# Side-chain swaps in a minibinder against a bacterial C_GCAxxG_C_C family protein

Target sequence: MTRSEEAGAYFLSGFSCSQAVLYVFAEEFGLSKETALKLAESFGGGMGGMGKTCGAVTAAFMVIGLKHGRVDAGDASKKEETRRVVKMFCEEFTKIYGSINCSELLECDMDTASGKKQAKDNGLFVMLCPKYVNTAVSLLEKIIYLGIEGTDLKS

Starting binder sequence: MEEELKERFAEILRSFKREEAEELAEEFLEEYKGESGEEKLALLFRFLINSADAIKNGKYSKKRAKERKEFMEEALEKIIEILR

The site is largely helical. Binder helices 3 and 4 cover a hydrophobic patch of target L124, M127 and L128, bordered by target E107, K120, D121, N122 and K131. The binder has 84 residues, and every target residue named here is numbered 95 or higher.

All structures and outcomes are computed predictions and may not reflect real binding. Each mutant is compared with the parent, the best design so far.

## L44->V/N50->L/R64->G/K78->E

Binder L44 and K78 rest on target M127, N50 hydrogen-bonds to N122, and R64 holds E107 and the Y97 backbone. Predicted affinity is lower than the parent's. The mutant cannot be placed reliably; lost polar contacts may contribute, but no swap is isolated.

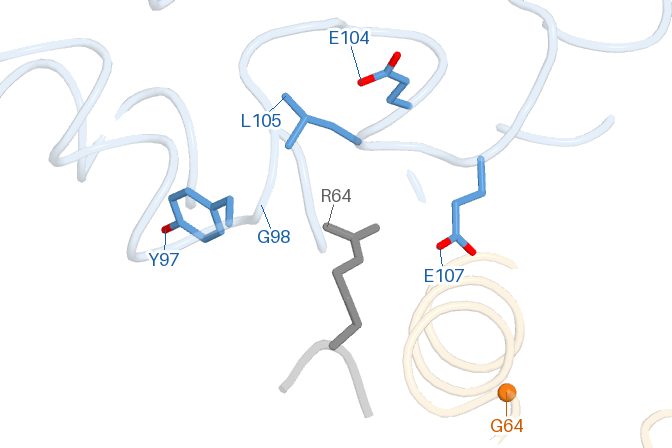
R64->G overlaid on the parent's pose, with the old side chain gray, the new one orange, and target residues including Y97 and E107 blue. Dashes in these pictures mark polar contacts in a single prediction; the description keeps to bonds found in a majority of the models.

## L43->Q

Binder L43, in helix 3, lies against target D121. With glutamine in place, the target is predicted to be engaged far better, and this mutant becomes the parent. Q43 keeps that contact and hydrogen-bonds to the K120 backbone, while binder K59 gains a salt bridge to E107. An amide probably suits this polar edge because it can satisfy a backbone group, which leucine cannot.

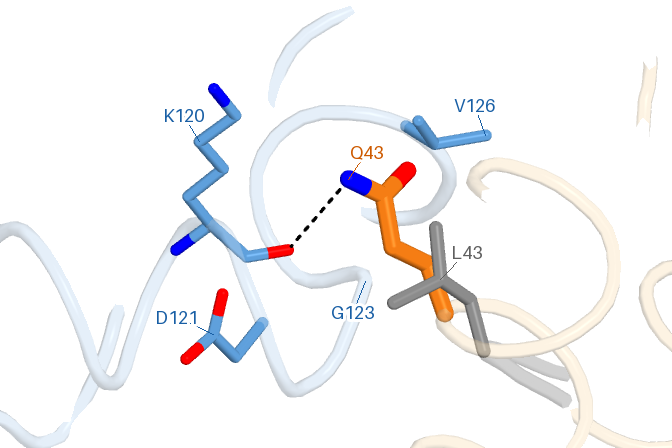
L43->Q beside target K120, D121, G123 and V126.

## Q43->E/A65->V/M72->Y/I79->L

Binder Q43 contacts target K120 and D121, whereas the three helix 4 residues have no steady partner. This set is predicted to fall far short of the parent. No dependable pose emerges. Glutamate may be repelled by D121, or the other swaps may disturb the binder's own packing.

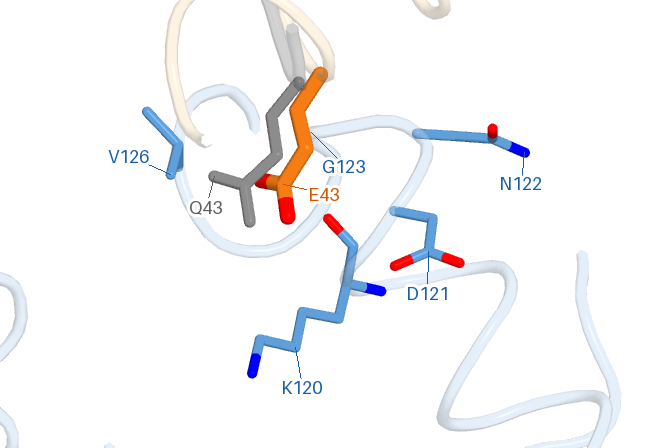
Q43->E overlaid on the parent's pose, near target K120 and D121.

## Q43->D/R46->K/E67->D/F71->L

Binder Q43 and R46 hydrogen-bond to the backbone of target K120 and D121, respectively; E67 grazes I96 and Y97, and F71 covers L128 and K131. Under these swaps, modelled binding is far worse. D43 forms a salt bridge with K120, but both backbone bonds disappear, as does the packing of binder positions 47 and 71 against L128. The new charge pair apparently cannot compensate.

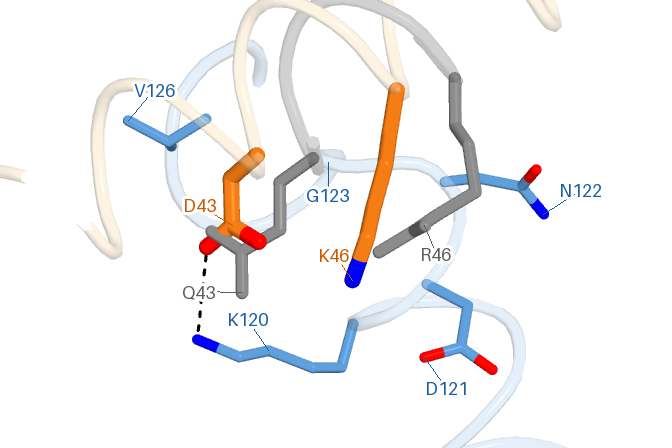
Q43->D/R46->K beside target K120, D121 and V126.

## N57->K

Binder N57, in helix 3, has no lasting target contact. The mutant's computed affinity seems about the same as the parent's, and the swap is not kept. Lysine also finds no partner, which probably explains the indifference.

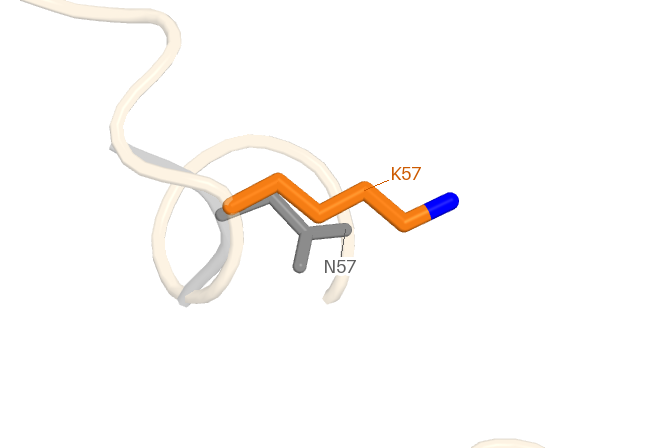
N57->K, with no target residue close enough to draw.

## E67->F

Binder E67, in helix 4, only brushes target I96 and Y97. With phenylalanine here, the target is predicted to be engaged about as well, so the parent stays. F67 leans on I96, while the salt bridge from binder K59 to E107 is lost. The two changes may offset each other.

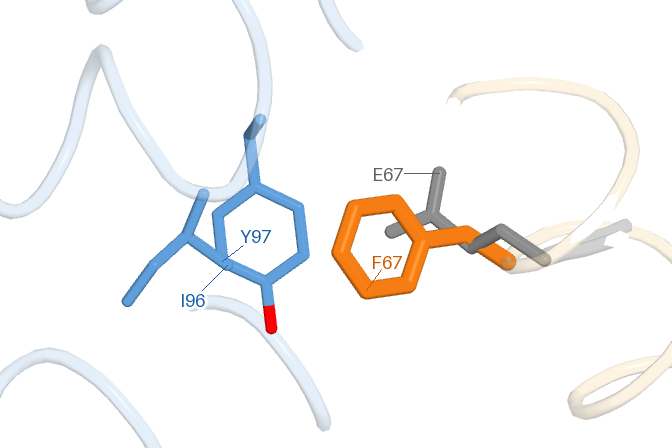
E67->F beside target I96 and Y97.

## A54->K/F71->L

Binder A54 has no steady partner, and F71 sits against target L128 and K131. The pair outperforms the parent in prediction and is carried forward. K54 takes over from binder K59 in pairing with E107, and L71 retains the K131 contact. The new salt bridge is a plausible cause, although neither swap is tested alone.

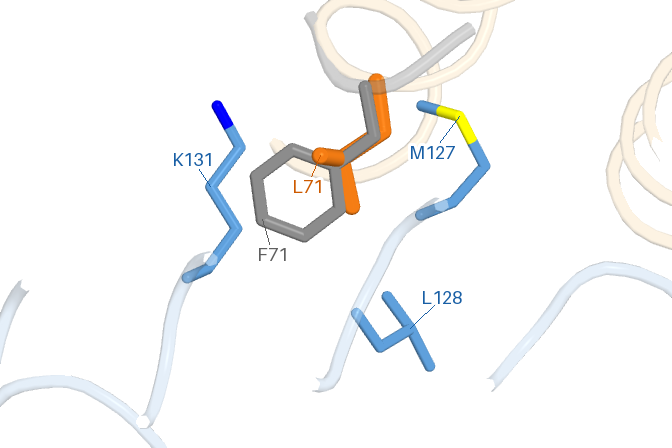
F71->L beside target M127, L128 and K131.

## A10->G/E67->F

Neither binder A10, in helix 1, nor E67 steadily touches the target in this parent. Under these swaps, predicted binding is essentially unaffected, and neither is kept. F67 meets target Y97, L128 and K131, and binder K63 bonds to the K95 backbone. L128 gains binder L71 but loses F47, so packing may be merely redistributed.

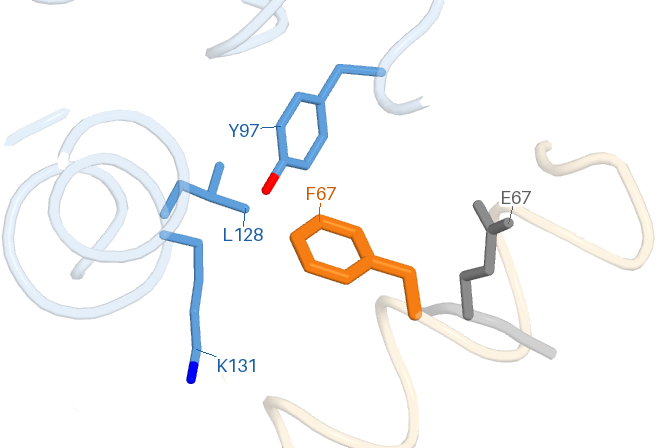
E67->F beside target Y97, L128 and K131.

## R64->Q

Binder R64, in helix 4, here only skims target I96, Y97 and G98. The mutant's expected affinity is lower than the parent's. Q64 has no steady partner. Such faint contacts do not explain the drop, though losing positive charge near target E107 might.

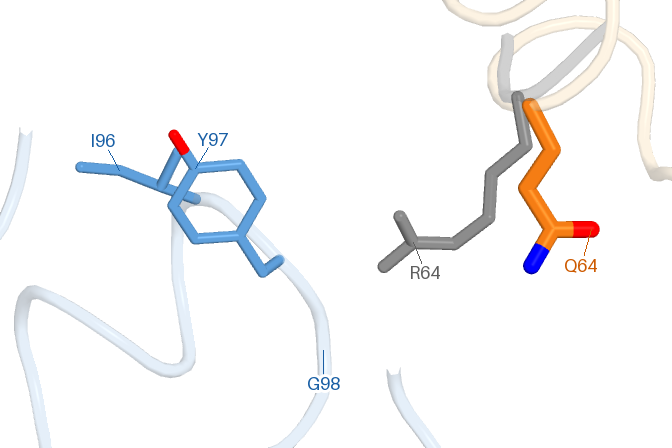
R64->Q near target I96, Y97 and G98.

## F47->Y/R68->A/E74->N/A75->K

Binder F47 covers target G123, L124, M127 and L128; R68 grazes E107, L124 and L128; E74 pairs with K131; and A75 touches M127. With these swaps, modelled engagement is far worse. The pose is uncertain. Bringing a hydroxyl and a charge onto the hydrophobic patch may be costly, as may removing the salt bridge.

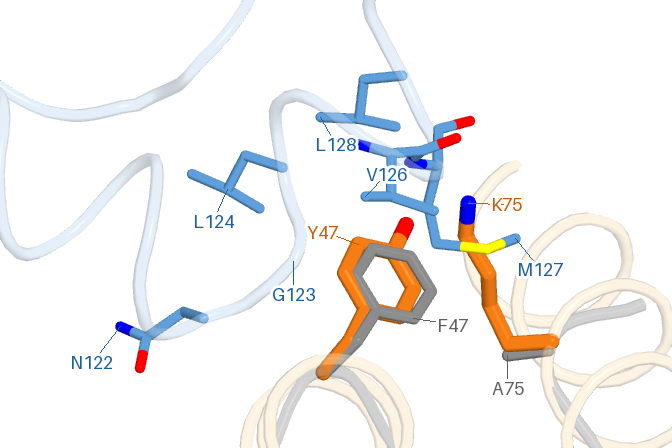
F47->Y/A75->K overlaid on the parent's pose, near target L124, M127 and L128.

## D53->E

Binder D53, in helix 3, makes no persistent target contact. The swap roughly matches the parent in prediction and is not adopted. E53 keeps the charge and likewise has no partner, so the interface presumably changes little.

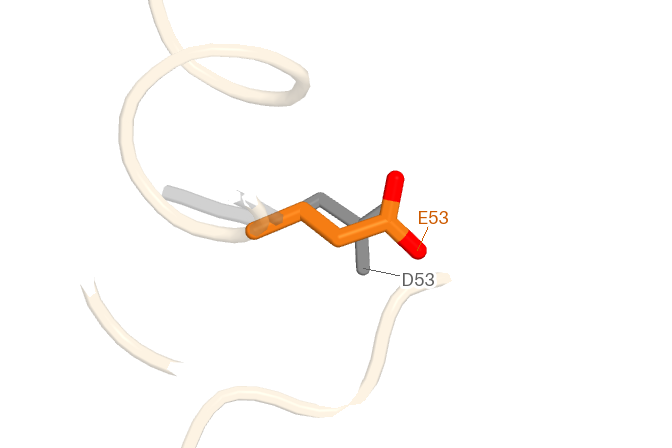
D53->E, with no target residue near enough to show.

## A42->E

Binder A42 lightly touches target D121. Under this swap, computed binding is about unchanged, and the parent stands. E42 remains marginal, while binder R46 trades its backbone bond for packing against D121. Position 42 is probably too peripheral for the added charge to matter much.

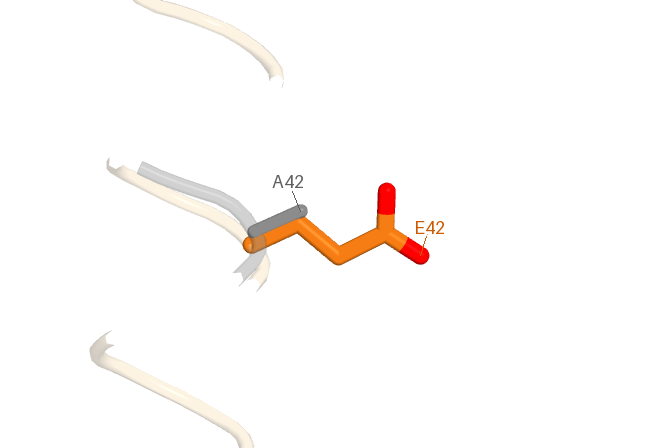
A42->E, with no target residue within drawing range.

## Y60->H/E74->Q

Binder Y60, in a loop, lies against target E107 and hydrogen-bonds to it, while E74 forms a salt bridge with K131. Predicted affinity falls below the parent's. H60 only grazes E107, and Q74 only brushes M127. Either lost polar interaction could account for the decline.

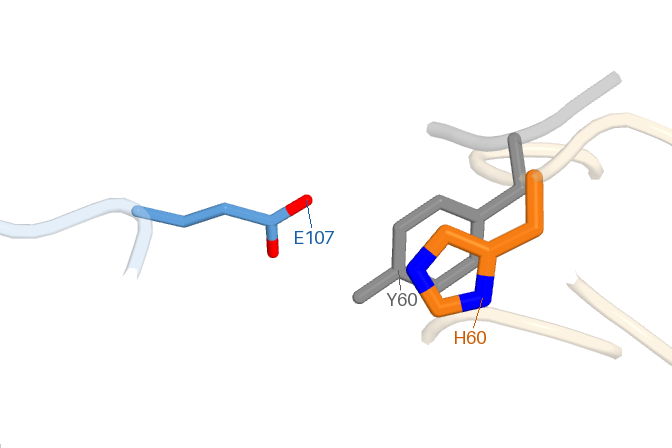
Y60->H beside target E107.

## N50->F/A75->M

Binder N50 hydrogen-bonds to target N122, and A75 abuts M127. With both enlarged, the target is predicted to be engaged far worse. F50 lies on N122 and L124 without the hydrogen bond, and M75 still meets M127. Binder K54 loses its salt bridge and K78 leaves M127, suggesting that the added bulk unsettles neighbouring contacts.

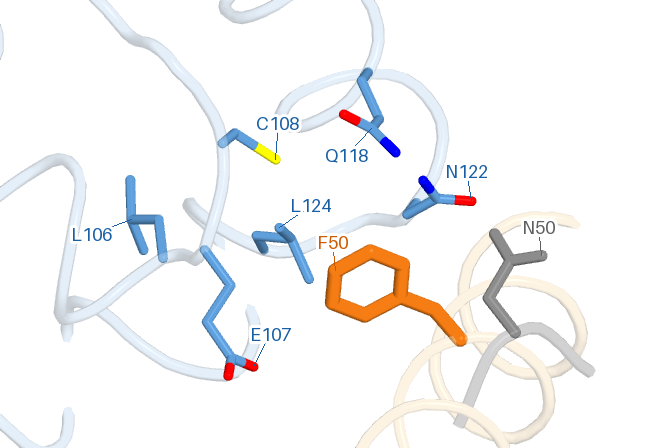
N50->F near target E107, N122 and L124.

## R46->L/K54->R

Binder R46 bonds to the backbone of target D121, and K54 pairs with E107. This set is computed to underperform the parent by a wide margin. No reliable placement is found. Since R54 preserves the charge, losing arginine beside acidic D121 is the likelier cause, though the swaps are not separated.

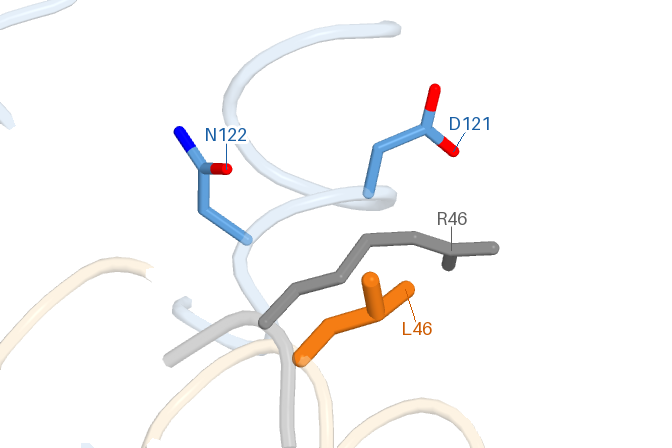
R46->L overlaid on the parent's pose, near target D121 and N122.

## Q43->N/L44->M/R46->N/E74->Q

Binder Q43 and R46 hold the target backbone at K120 and D121, L44 touches M127, and E74 pairs with K131. Under these swaps, predicted binding is far worse. The binder shifts: N43 bonds to D121, N46 has no partner, F47 leaves M127 and L128, and N50 loses its bond to N122. The shorter side chains at 43 and 46 may be unable to anchor helix 3 in its former position.

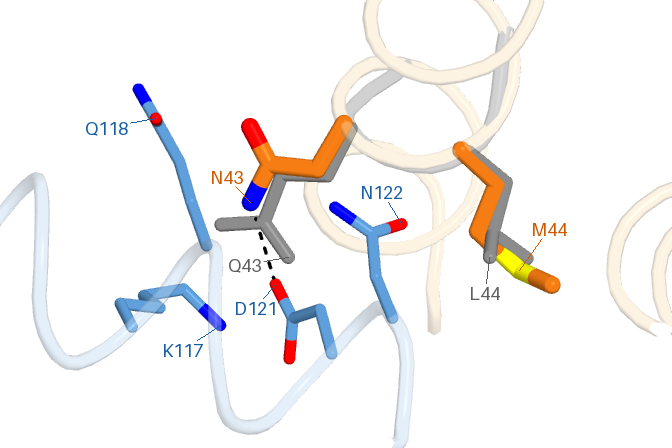
Q43->N/L44->M near target K117, D121 and N122, with the parent overlaid on the new pose.

## K40->L/N50->Q/N57->K/E67->F

Of these binder residues, only N50 has a steady contact, its hydrogen bond to target N122. Predicted affinity is higher than the parent's, and all four swaps are carried forward. L40 reaches V126, Q50 rests on N122, K57 stays free, and F67 nestles among Y97, L128, K131 and Y132. Binder K63 and R64 gain bonds to the K95 and L105 backbones.

Broader hydrophobic coverage is a plausible reason. However, N57->K and E67->F are each neutral on an earlier parent, so the gain may depend on L40, Q50 or the combination.

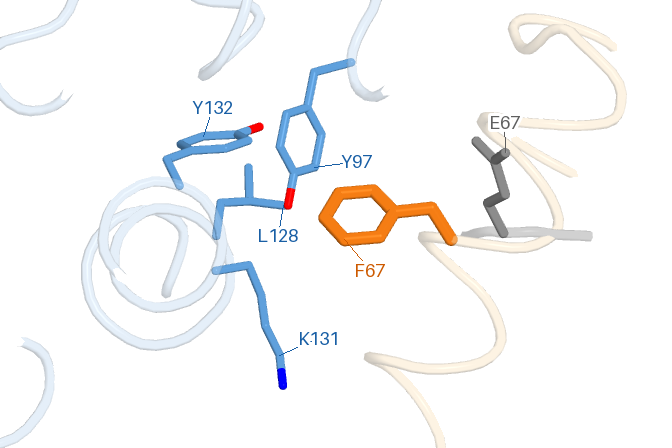
E67->F among target Y97, L128, K131 and Y132.

## Q43->R/F47->K/R64->V/R68->L

Binder Q43 contacts target K120 and D121, F47 covers the hydrophobic patch, and both arginines pair with E107, with R64 also bonding to L105 and Y132. With these swaps, expected engagement is far worse. The mutant has no trustworthy pose. Placing a charge on the patch while stripping two partners from E107 is probably too disruptive.

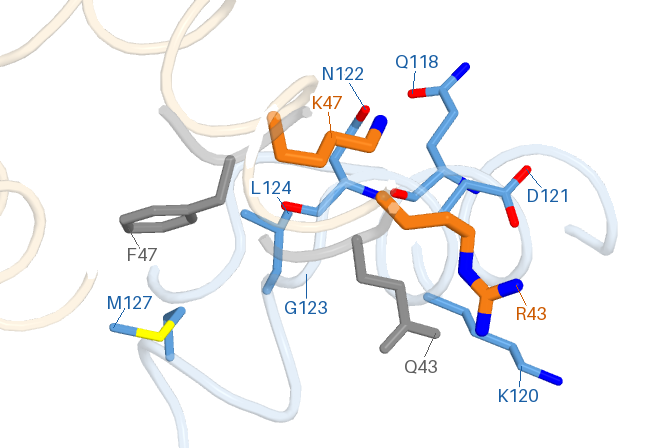
F47->K/Q43->R overlaid on the parent's pose, near target K120, D121, L124 and M127.

## F47->M/R64->H

Binder F47 spans target L124, M127 and L128, while R64 links E107, Y132 and the L105 backbone. The pair falls far behind the parent in prediction. M47 touches only N122 and M127, and H64 scarcely reaches E107. Reduced coverage of the patch and the lost polar network probably both contribute.

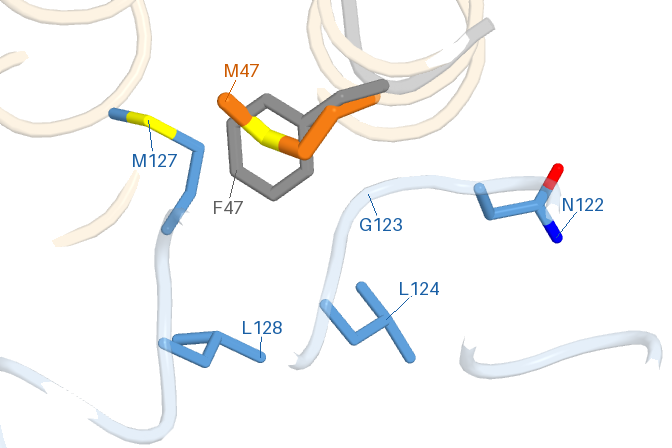
F47->M near target N122, L124, M127 and L128.

## The final design and what the target wants

The best design carries K40->L/L43->Q/N50->Q/A54->K/N57->K/E67->F/F71->L. It is predicted to bind far better than the starting design, with a confidently modelled interface.

Final binder sequence: MEEELKERFAEILRSFKREEAEELAEEFLEEYKGESGEELLAQLFRFLIQSADKIKKGKYSKKRAKFRKELMEEALEKIIEILR

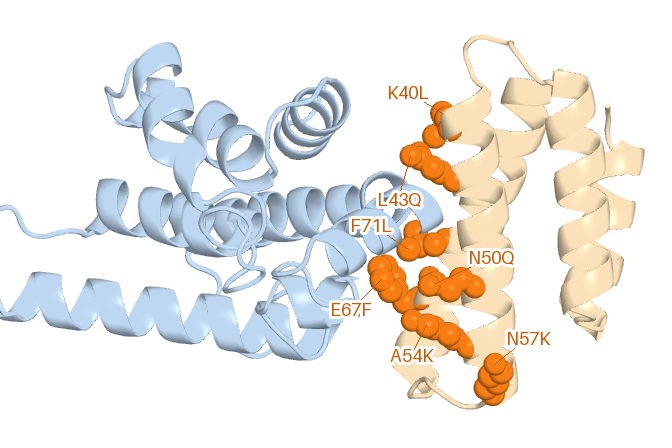
The final complex, with the target pale blue, the binder pale orange, and side chains that differ from the start as orange spheres.

The predictions favor a nonpolar centre, with binder F47 over target L124, M127 and L128, supported by L44, L71 and a small A75. L40 and F67 extend this surface, although F67 alone brings no gain.

Along the target's K120 to N122 edge, they favor long hydrogen-bond donors: glutamine at binder 43, the clearest single improvement, and arginine at 46. An amide at 50 suits N122. Around target E107 they favor binder K54, R64 and R68 with the hydroxyl of Y60, and opposite K131 an acid at 74. Binder positions 42, 53 and 57 tolerate the swaps tried.

The predictions disfavor charged or shorter residues at 43, hydrophobic residues at 50, bulk at 75, and replacement of R46, F47, R64 or E74. Of these warnings, only that for R64 is backed by a single swap; the rest are inferred from combined mutants.